# Reading a Nanobody Interface on a UbiC-Associated Domain

## The target and its exposed strand

The target was a UbiC transcription regulator-associated domain-containing protein from Levilactobacillus acidifarinae, and the chain used may be only one domain of it. Domains of this family typically sense small molecules for bacterial transcription regulators.

Target sequence: MALDAKREQLNHESYMIASAIKTAAAVGKSEATVRVHNEISEESIKNLSRYGILIANTVMDANSFKYTFTIVDASDK

The site combined three surfaces. A strand running from Leu54 to Thr58 offered backbone edges and greasy side chains, with Met60, Phe65 and Thr70 on neighboring strands. A helix beside it carried Glu42, Ile45, Ser49 and Arg50, and the loop before that helix held Glu39 and Ile40. Lys46, on the same helix, added a positive charge.

The binder was a nanobody, numbered sequentially along the chain shown.

Starting binder sequence: QVQLVESGGGSVQAGGSLRLSCVASGDIDSIVNLGWFRQAPGKEREGVAALNTEDGITYYADSVKGRFTVSLDNAKNTVYLQMNSLKPEDTALYYCAAETVFRSPSGGRIYKLYWGQGTQVTVSA

Structure prediction before any mutation:
């Protein structure tokens, strides 16, 4: 119900982050910047680090988080 | 707030080995990931290997799997990259990087990545 909807939003934002990173890598950028509503989970950060993707910067606004990720260019196609 | 100093770079022939070291100092309790990145001339920087400081889980780029090993000596605050079976395409400036976290006044987590100055690795045919 409400918990299920929140879980789906968090899952969607994790997918949005992964997609933005892949898109930036495809055009040869070494960083991707993504704005999401929810704070990224520690588990998602662990998963990203296993693919060589780290958070270079965080900016918090009133209702959102802007993350800058460093991109591994070589392996995820 | 975190300082990283790399060492151990140099020139070797293909098939050789090198071990890189990176000493972390400053606010080291804030470090959640330690990693190695590299940048060859005319190319974008790429991830090589990373280690999570909480659980010790490691990651390797496909191009280095089986040849490179990342490890951490907590007592010395030093992360290592053992590079074996080196190839000319491994030639690059290698950077140590530390992903840190701290709490904002509002309670959210703020992440920041710190970089060393880099150490050169040159592999000749």
């Amino acid at each position: 119900m409400a918990l299920d909807a929140k879980r789906e939003q968090l899952n969607h934002e994790s997918y949005m982050i992964a997609s933005a990173i892949k898109t930036a890598a495809a055009v040869g950028k070494s960083e991707a910047t993504v704005r999401v509503h929810n704070e990224i989970s520690e588990e998602s950060i662990k998963n990203l680090s296993r693919y060589g993707i780290l958070i270079a910067n965080t900016v918090m606004d009133a209702n959102s988080f802007k993350y800058t990720f460093t991109i591994v260019d070589a392996s995820d196609k | 707030q975190v300082q990283l100093v790399e060492s151990g770079g140099g020139s070797v022939q293909a098939g050789g080995s090198l071990r890189l070291s990176c000493v972390a100092s400053g606010d080291i309790d804030s470090i959640v990931n330690l990693g190695w990145f590299r940048q060859a001339p005319g190319k974008e920087r790429e991830g090589v290997a990373a280690l999570n400081t909480e659980d010790g889980i490691t990651y390797y780029a496909d191009s280095v799997k089986g040849r490179f090993t990342v490890s951490l000596d907590n007592a010395k605050n030093t992360v290592y990259l053992q590079m074996n079976s080196l190839k000319p395409e491994d030639t690059a400036l290698y950077y140590c990087a530390a992903e840190t976290v701290f709490r904002s006044p509002s309670g959210g987590r703020i992440y920041k990545l710190y970089w060393g100055q880099g150490t050169q690795v040159t592999v000749s045919a």

In the starting model, CDR3 did much of the work. The binder's Arg109 paired with the target's Glu39, Tyr111 lay against Ile45 and Ile55, and the backbones of Tyr111 and Leu113 hydrogen-bonded to those of Thr58 and Ala56. In CDR2, Glu54 and Asp55 faced Lys46, while Tyr59 covered Arg50, Tyr51 and Gly52. Poses and changes in binding alike were predicted by computer, and none was measured in the lab.

## The CDR2 acids and the CDR3 strand

The first mutant combined D55E, R109G, Y111W and K112M. The binder bearing these four mutations was predicted to engage the target far less tightly than the baseline, which stayed in place. No reliable placement on the target emerged. Arg109 had made a salt bridge with Glu39 and touched Glu42; glycine has no side chain to do either, which probably contributed. The four changes cannot be separated.

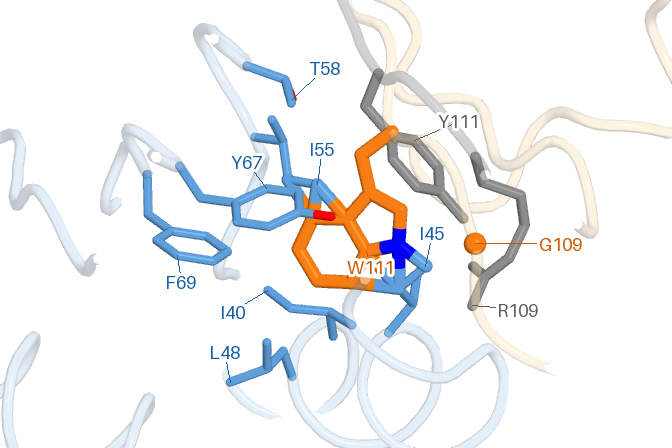
Close-up of Y111W and R109G, with the old side chains in gray, the new ones in orange and target residues including Glu39's neighbor Ile40, Ile45, Ile55 and Thr58 in blue. Here and below, any dashes link polar atoms that lie close in one sampled model; the text follows the consensus of the predictions, so the two can differ.

The next mutant carried E54D alone. Basically, E54D pushed predicted binding upward, and it became the new baseline. Asp54 kept the salt bridge to the target's Lys46 that Glu54 had made. Elsewhere, the binder's Tyr59 gained contact with Val72, while its Glu46 came near the like-charged Asp73. Aspartate is the shorter acid, and that may simply have suited this spot better; the contacts do not settle it.

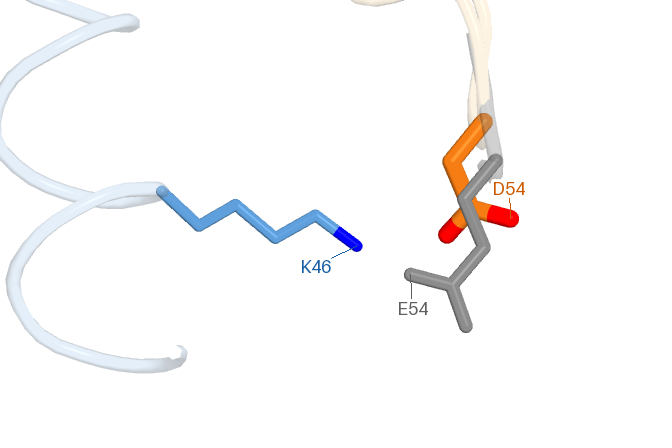
Close-up of E54D beside the target's Lys46.

What was modeled next was L113M, and it appeared to leave predicted binding about where the baseline had it, so the baseline was kept. Met113 still touched Leu54 and Ala56, retained the backbone pairing with Ala56, and also reached Thr70. Both side chains are sizeable and nonpolar, which plausibly made them interchangeable here.

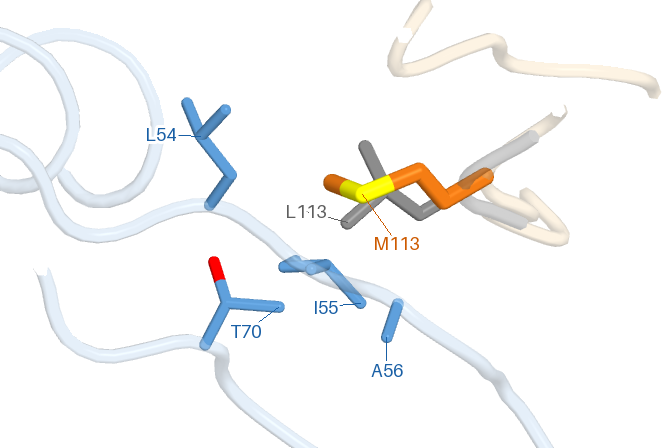
Close-up of L113M with the target's Leu54, Ile55, Ala56 and Thr70.

Another mutant joined D55A, S104W, R109H and K112H. The binder bearing this set was predicted to engage the target far less tightly than the baseline, which did not change. Again the model found no dependable pose. Asp55 had bridged to Lys46, and alanine cannot. Histidine is smaller than arginine and less reliably charged, so it was likely a poor partner for Glu39. Which loss mattered most is unknown.

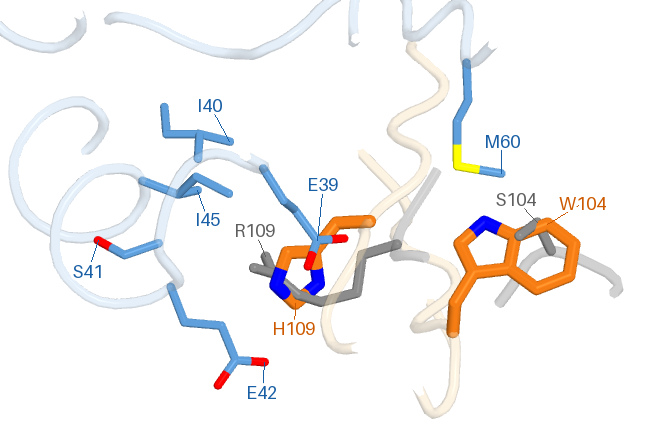
Close-up of R109H and S104W, laid onto the earlier design's pose, near the target's Glu39, Glu42, Ile45 and Met60.

Y59A was tested by itself. Basically, Y59A pushed predicted binding nowhere much, and the baseline held. Tyr59 had spread over the target's Arg50, Tyr51, Gly52 and Val72; Ala59 kept only Tyr51. That loss of contact did not register in the prediction, and the contacts do not explain why.

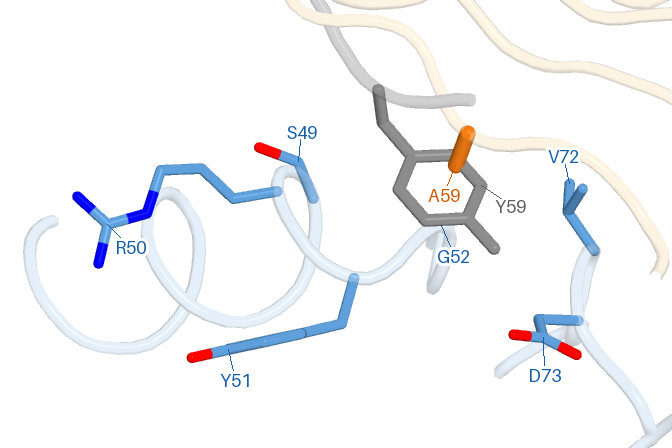
Close-up of Y59A near the target's Ser49, Arg50, Tyr51, Gly52 and Val72.

What was modeled after that was D54E with R109I, Y111H and L113V, and together they appeared to impair predicted binding severely, leaving the baseline as it was. No trustworthy pose was returned. D54E merely restored the original glutamate, so the trouble probably lay largely in CDR3. There, isoleucine removed the positive charge facing Glu39, and histidine replaced the larger tyrosine beside Ile45 and Ile55.

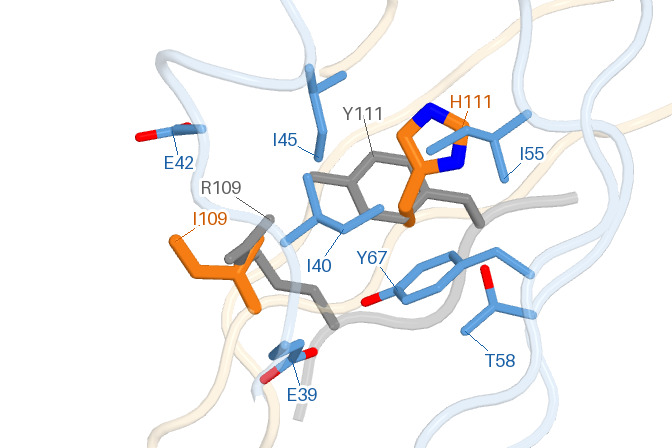
Close-up of Y111H and R109I near the target's Glu39, Glu42, Ile45, Ile55 and Thr58.

## The CDR3 tip and the Leu54 patch

G108R was a single mutation at the tip of CDR3. The binder bearing G108R was predicted to engage the target more tightly than the baseline, and it took over as baseline. Gly108 had only grazed Glu39 and Met60. Arg108 lay against both and also reached Phe65. A long, positively charged side chain next to an acid and two nonpolar residues is a sensible match, and probably the source of the gain.

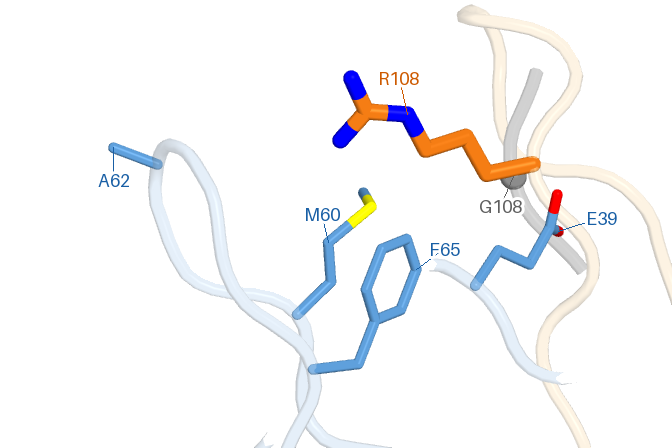
Close-up of G108R with the target's Glu39, Met60, Ala62 and Phe65.

A four-part mutant followed: N33V, N52L, I110T and L113D. Basically, this combination pushed predicted binding sharply downward, and the baseline stayed. The pose could not be trusted. Leu113 had rested on Leu54 and Ala56, and Ile110 on Thr58 and Met60. Putting a charged aspartate against that nonpolar patch was probably costly, though the other three mutations may share the blame.

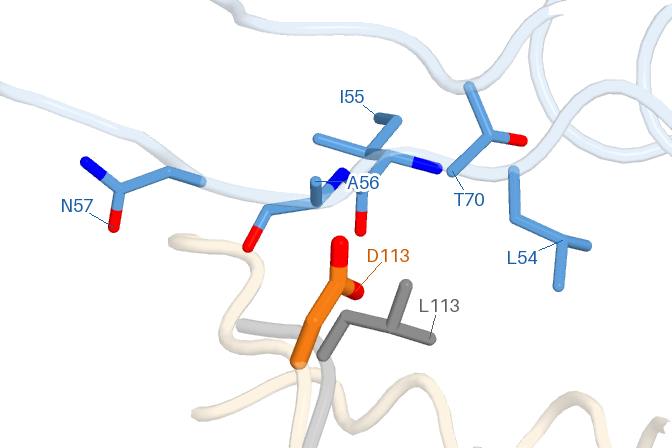
Close-up of L113D, laid onto the earlier design's pose, near the target's Leu54, Ile55, Ala56 and Thr70.

What was modeled next was V32L, N33H, E99N and L113M together, and they appeared to enhance predicted binding, giving a new baseline. His33 kept Asn33's contact with Leu54. Asn99 gave up Leu54 but retained its side chain's hydrogen bond to the backbone of Ile55, now without glutamate's negative charge. Met113 kept its backbone pairing with Ala56. Elsewhere, the backbone of the binder's Arg45 bonded to Ser30, and Tyr59 gained a hydrogen bond to the backbone of Ser49, while Phe37 left Leu54 and Glu44 left Ser30. L113M had been neutral alone on an earlier baseline, so the gain may have come from its companions or from the combination.

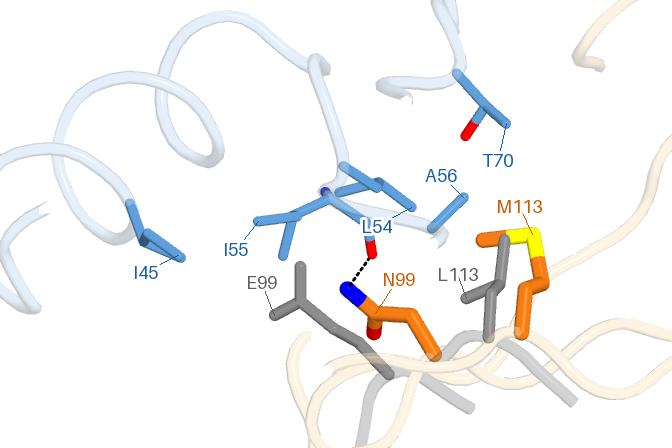
Close-up of L113M and E99N near the target's Ile45, Leu54, Ile55, Ala56 and Thr70.

K112M was then tried alone. The binder bearing K112M was predicted to engage the target far less tightly than the baseline, which was retained. The contacts do not account for this. Lys112 had only brushed Ala56, and Met112 lightly touched Ile55, Ala56 and Asn57, while Asn99 and Met113 both gained contact with Leu54.

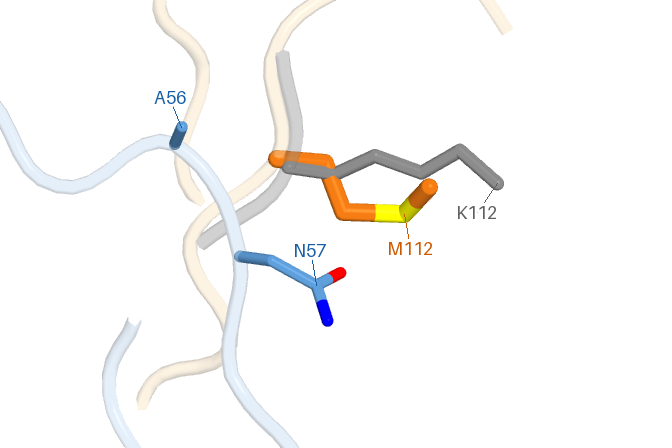
Close-up of K112M with the target's Ala56 and Asn57.

## The CDR2 rim and the Glu39 pocket

T53V changed a CDR2 residue with no steady contact to the target. Basically, T53V pushed predicted binding nowhere, and the baseline stood. Val53 made no steady contact either, which fits the flat result.

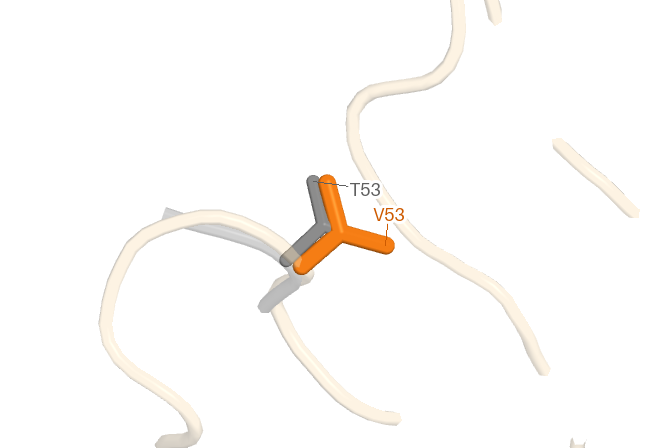
Close-up of T53V, where no target residue is close enough to be drawn.

What was modeled next was Y59S, and it appeared to impair predicted binding, so the baseline was kept. Tyr59 had hydrogen-bonded to the backbone of Ser49 and covered Ser49, Arg50 and Gly52. Ser59 only skimmed them, probably because it is so much smaller. Alanine had been tolerated here earlier, but on a baseline in which Tyr59 had not yet engaged Ser49.

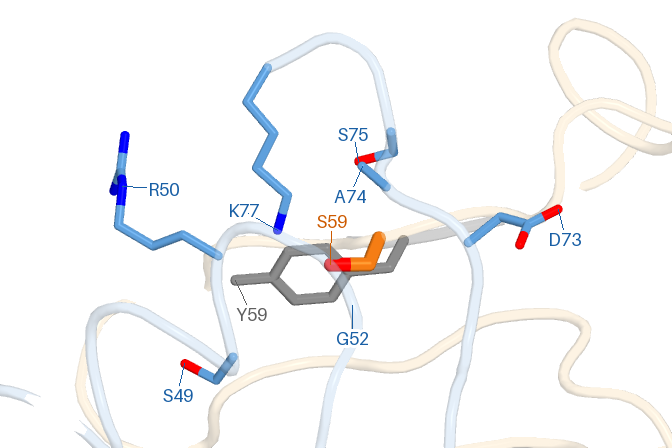
Close-up of Y59S near the target's Ser49, Arg50, Gly52 and Asp73.

Y59D altered the same position. The binder bearing Y59D was predicted to engage the target far less tightly than the baseline, which remained. This time the pose itself became unreliable. Aspartate is small like serine but also negatively charged, and that charge may explain the larger drop.

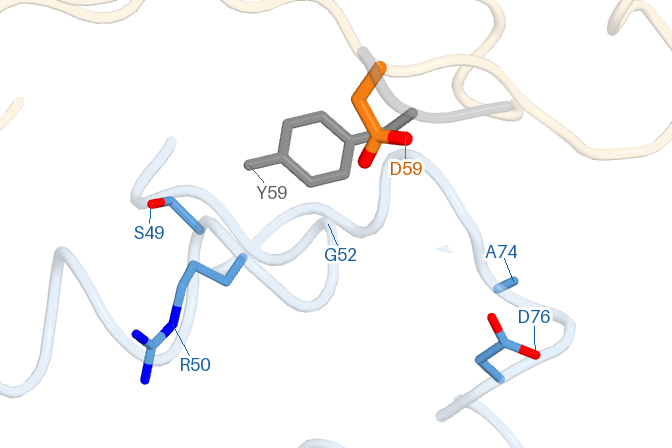
Close-up of Y59D near the target's Ser49, Arg50, Gly52 and Asp76.

R109Y tested the CDR3 arginine alone. Basically, R109Y pushed predicted binding downward, and the baseline was unchanged. Tyr109 kept the backbone hydrogen bond to Glu39 but lost the salt bridge, the contact with Glu42 and the side chain's bond to the backbone of Ile40. The neighboring Arg108 also drew away from Glu39. Tyrosine is large but uncharged, so it probably could not replace arginine's pairing with the acid.

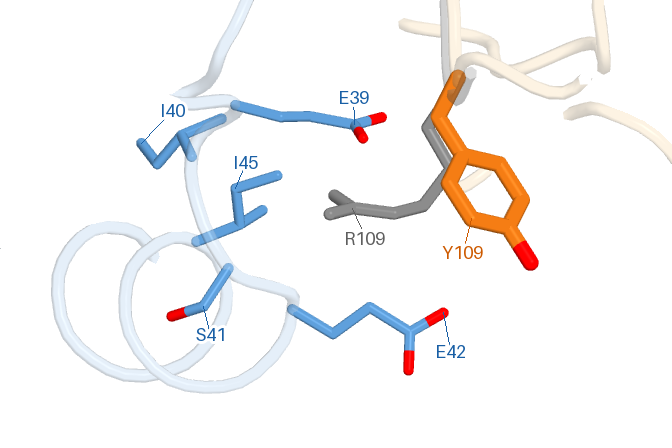
Close-up of R109Y near the target's Glu39, Ile40, Ser41, Glu42 and Ile45.

## Both loops together

What was modeled here was H33M, Y59A, S104P and R109S, and the set appeared to impair predicted binding severely; the baseline stayed. No convincing pose was found. Serine removed Arg109's charge opposite Glu39, and alanine removed the bulk over Arg50, both likely contributors, though the individual effects are hidden.

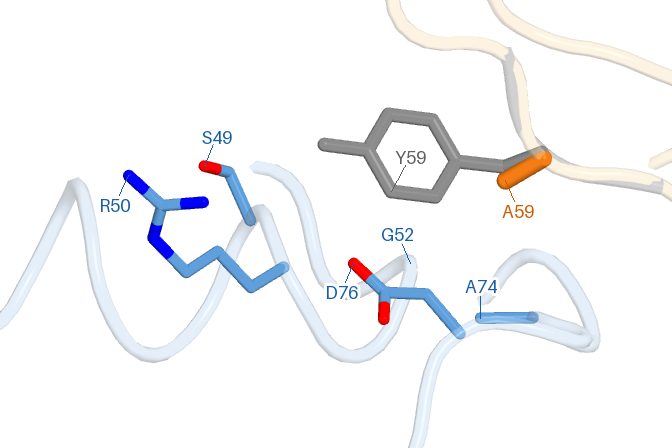
Close-up of Y59A, laid onto the earlier design's pose, near the target's Ser49, Arg50 and Gly52.

Y111M isolated the CDR3 tyrosine. The binder bearing Y111M was predicted to engage the target far less tightly than the baseline, which was kept. Tyr111 had nestled against Ile45 and Ile55 while its backbone bonded to Thr58, and the model could no longer place the mutant with confidence. Methionine is nonpolar too, so greasiness alone was evidently not enough; the aromatic ring probably mattered.

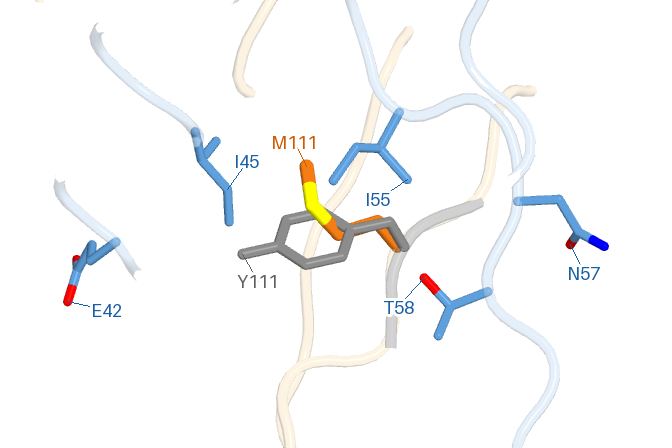
Close-up of Y111M near the target's Glu42, Ile45, Ile55, Asn57 and Thr58.

The next mutant carried I57R, Y59G, N99P and I110G. Basically, the four pushed predicted binding sharply downward, and the baseline held. The pose was again unreliable. The two glycines stripped away side chains that had covered Ser49 and Arg50 on one side and Thr58 and Met60 on the other, a plausible part of the loss.

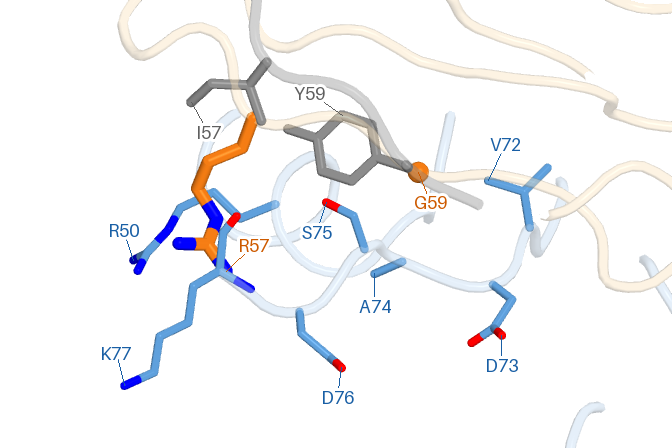
Close-up of Y59G and I57R near the target's Arg50, Val72, Asp73 and Asp76.

What was modeled next was S30R, T53V, I57R and Y59F, and together they appeared to enhance predicted binding, setting a new baseline. Phe59 lost the hydrogen bond to Ser49 but still covered Ser49, Arg50 and Gly52, so the ring seems to matter more there than the hydroxyl. Arg57 lay against the target's Arg50 despite the like charges. Arg30 and Val53 made no steady contact, and T53V had been neutral alone. The gain cannot be assigned to any one change.

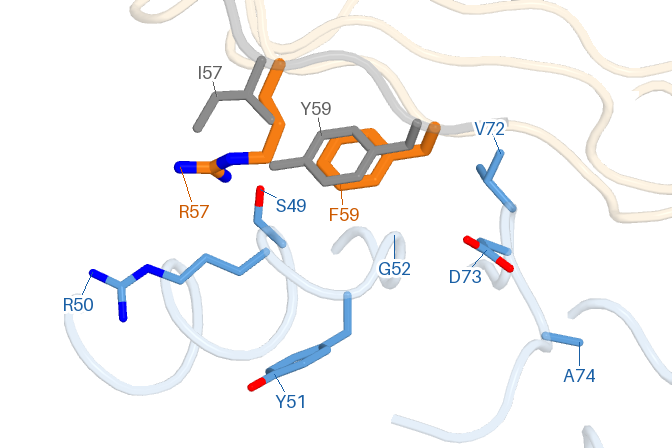
Close-up of Y59F and I57R near the target's Ser49, Arg50, Tyr51 and Gly52.

Another mutant combined F59Y, N99Q, R108P and K112P. The binder bearing these mutations was predicted to engage the target far less tightly than the baseline, which stayed. Tyr59 regained its bond to the backbone of Ser49, and Gln99 kept the one to Ile55. Pro108 still touched Glu39, Met60 and Phe65 but lost Arg108's salt bridge with Glu39. The backbone pairings of Tyr111 with Thr58 and Met113 with Ala56 also vanished, perhaps because proline restricts the backbone.

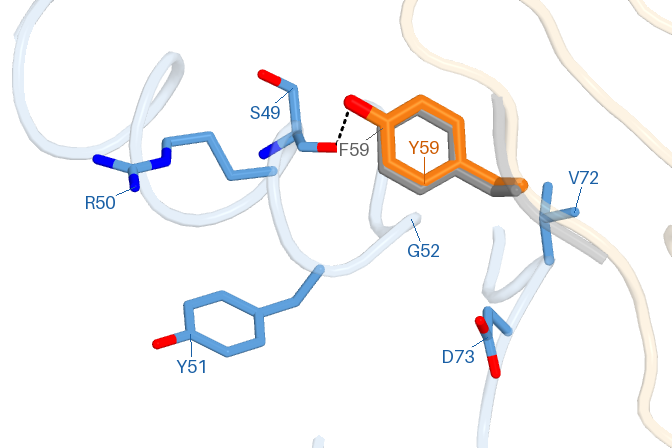
Close-up of F59Y near the target's Ser49, Arg50, Tyr51, Gly52 and Val72.

## The complex as a whole

The best design overall was the baseline set by S30R, T53V, I57R and Y59F, which also carried E54D, G108R, V32L, N33H, E99N and L113M. It was predicted to bind far better than the starting binder, with a confidently modeled interface.

Final binder sequence: QVQLVESGGGSVQAGGSLRLSCVASGDIDRILHLGWFRQAPGKEREGVAALNVDDGRTFYADSVKGRFTVSLDNAKNTVYLQMNSLKPEDTALYYCAANTVFRSPSGRRIYKMYWGQGTQVTVSA

Framework residues joined in as well: the binder's Glu44 and Lys65 formed salt bridges with Lys29 and Asp73, and Phe37 lay on Thr70 and Val72. The bridge from Asp54 to Lys46 no longer featured among the main contacts.

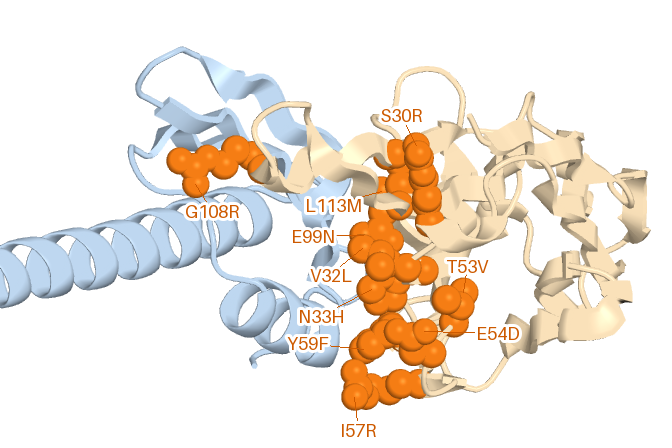
The whole final complex, with the target in pale blue, the binder in pale orange and the side chains that differ from the start as orange spheres.

## What this target wants from a binder

The predictions favor a CDR3 that lies along the target's Leu54 to Thr58 strand and places positive charge at Glu39. Position 109 wants arginine: tyrosine alone weakened predicted binding, and every other replacement sat in a failing group. Arginine at 108 helped by itself. Position 111 wants tyrosine, since methionine alone was badly tolerated and tryptophan and histidine appeared only in failing groups.

Position 113 suits a sizeable nonpolar side chain, leucine or methionine; aspartate and valine were seen only in failing sets. Isoleucine at 110 is best left alone, as threonine and glycine were tried only in groups that failed. Lysine at 112 should stay, although the contacts do not say why. Asparagine at 99 and histidine at 33 came with a gain, but only as part of a group.

In CDR2, position 59 favors an aromatic ring over Ser49, Arg50 and Gly52. Serine hurt and aspartate hurt more, while alanine was neutral on an early baseline. Aspartate outdid glutamate at 54. Arginine at 57 appeared in one gaining set and one failing set, so its own value remains open, and position 53 seems free to vary.

The things to avoid are removing the positive charge facing Glu39, placing acids at positions 59 or 113, and putting proline within the CDR3 strand, with the warnings on 113 and proline resting on grouped mutations alone.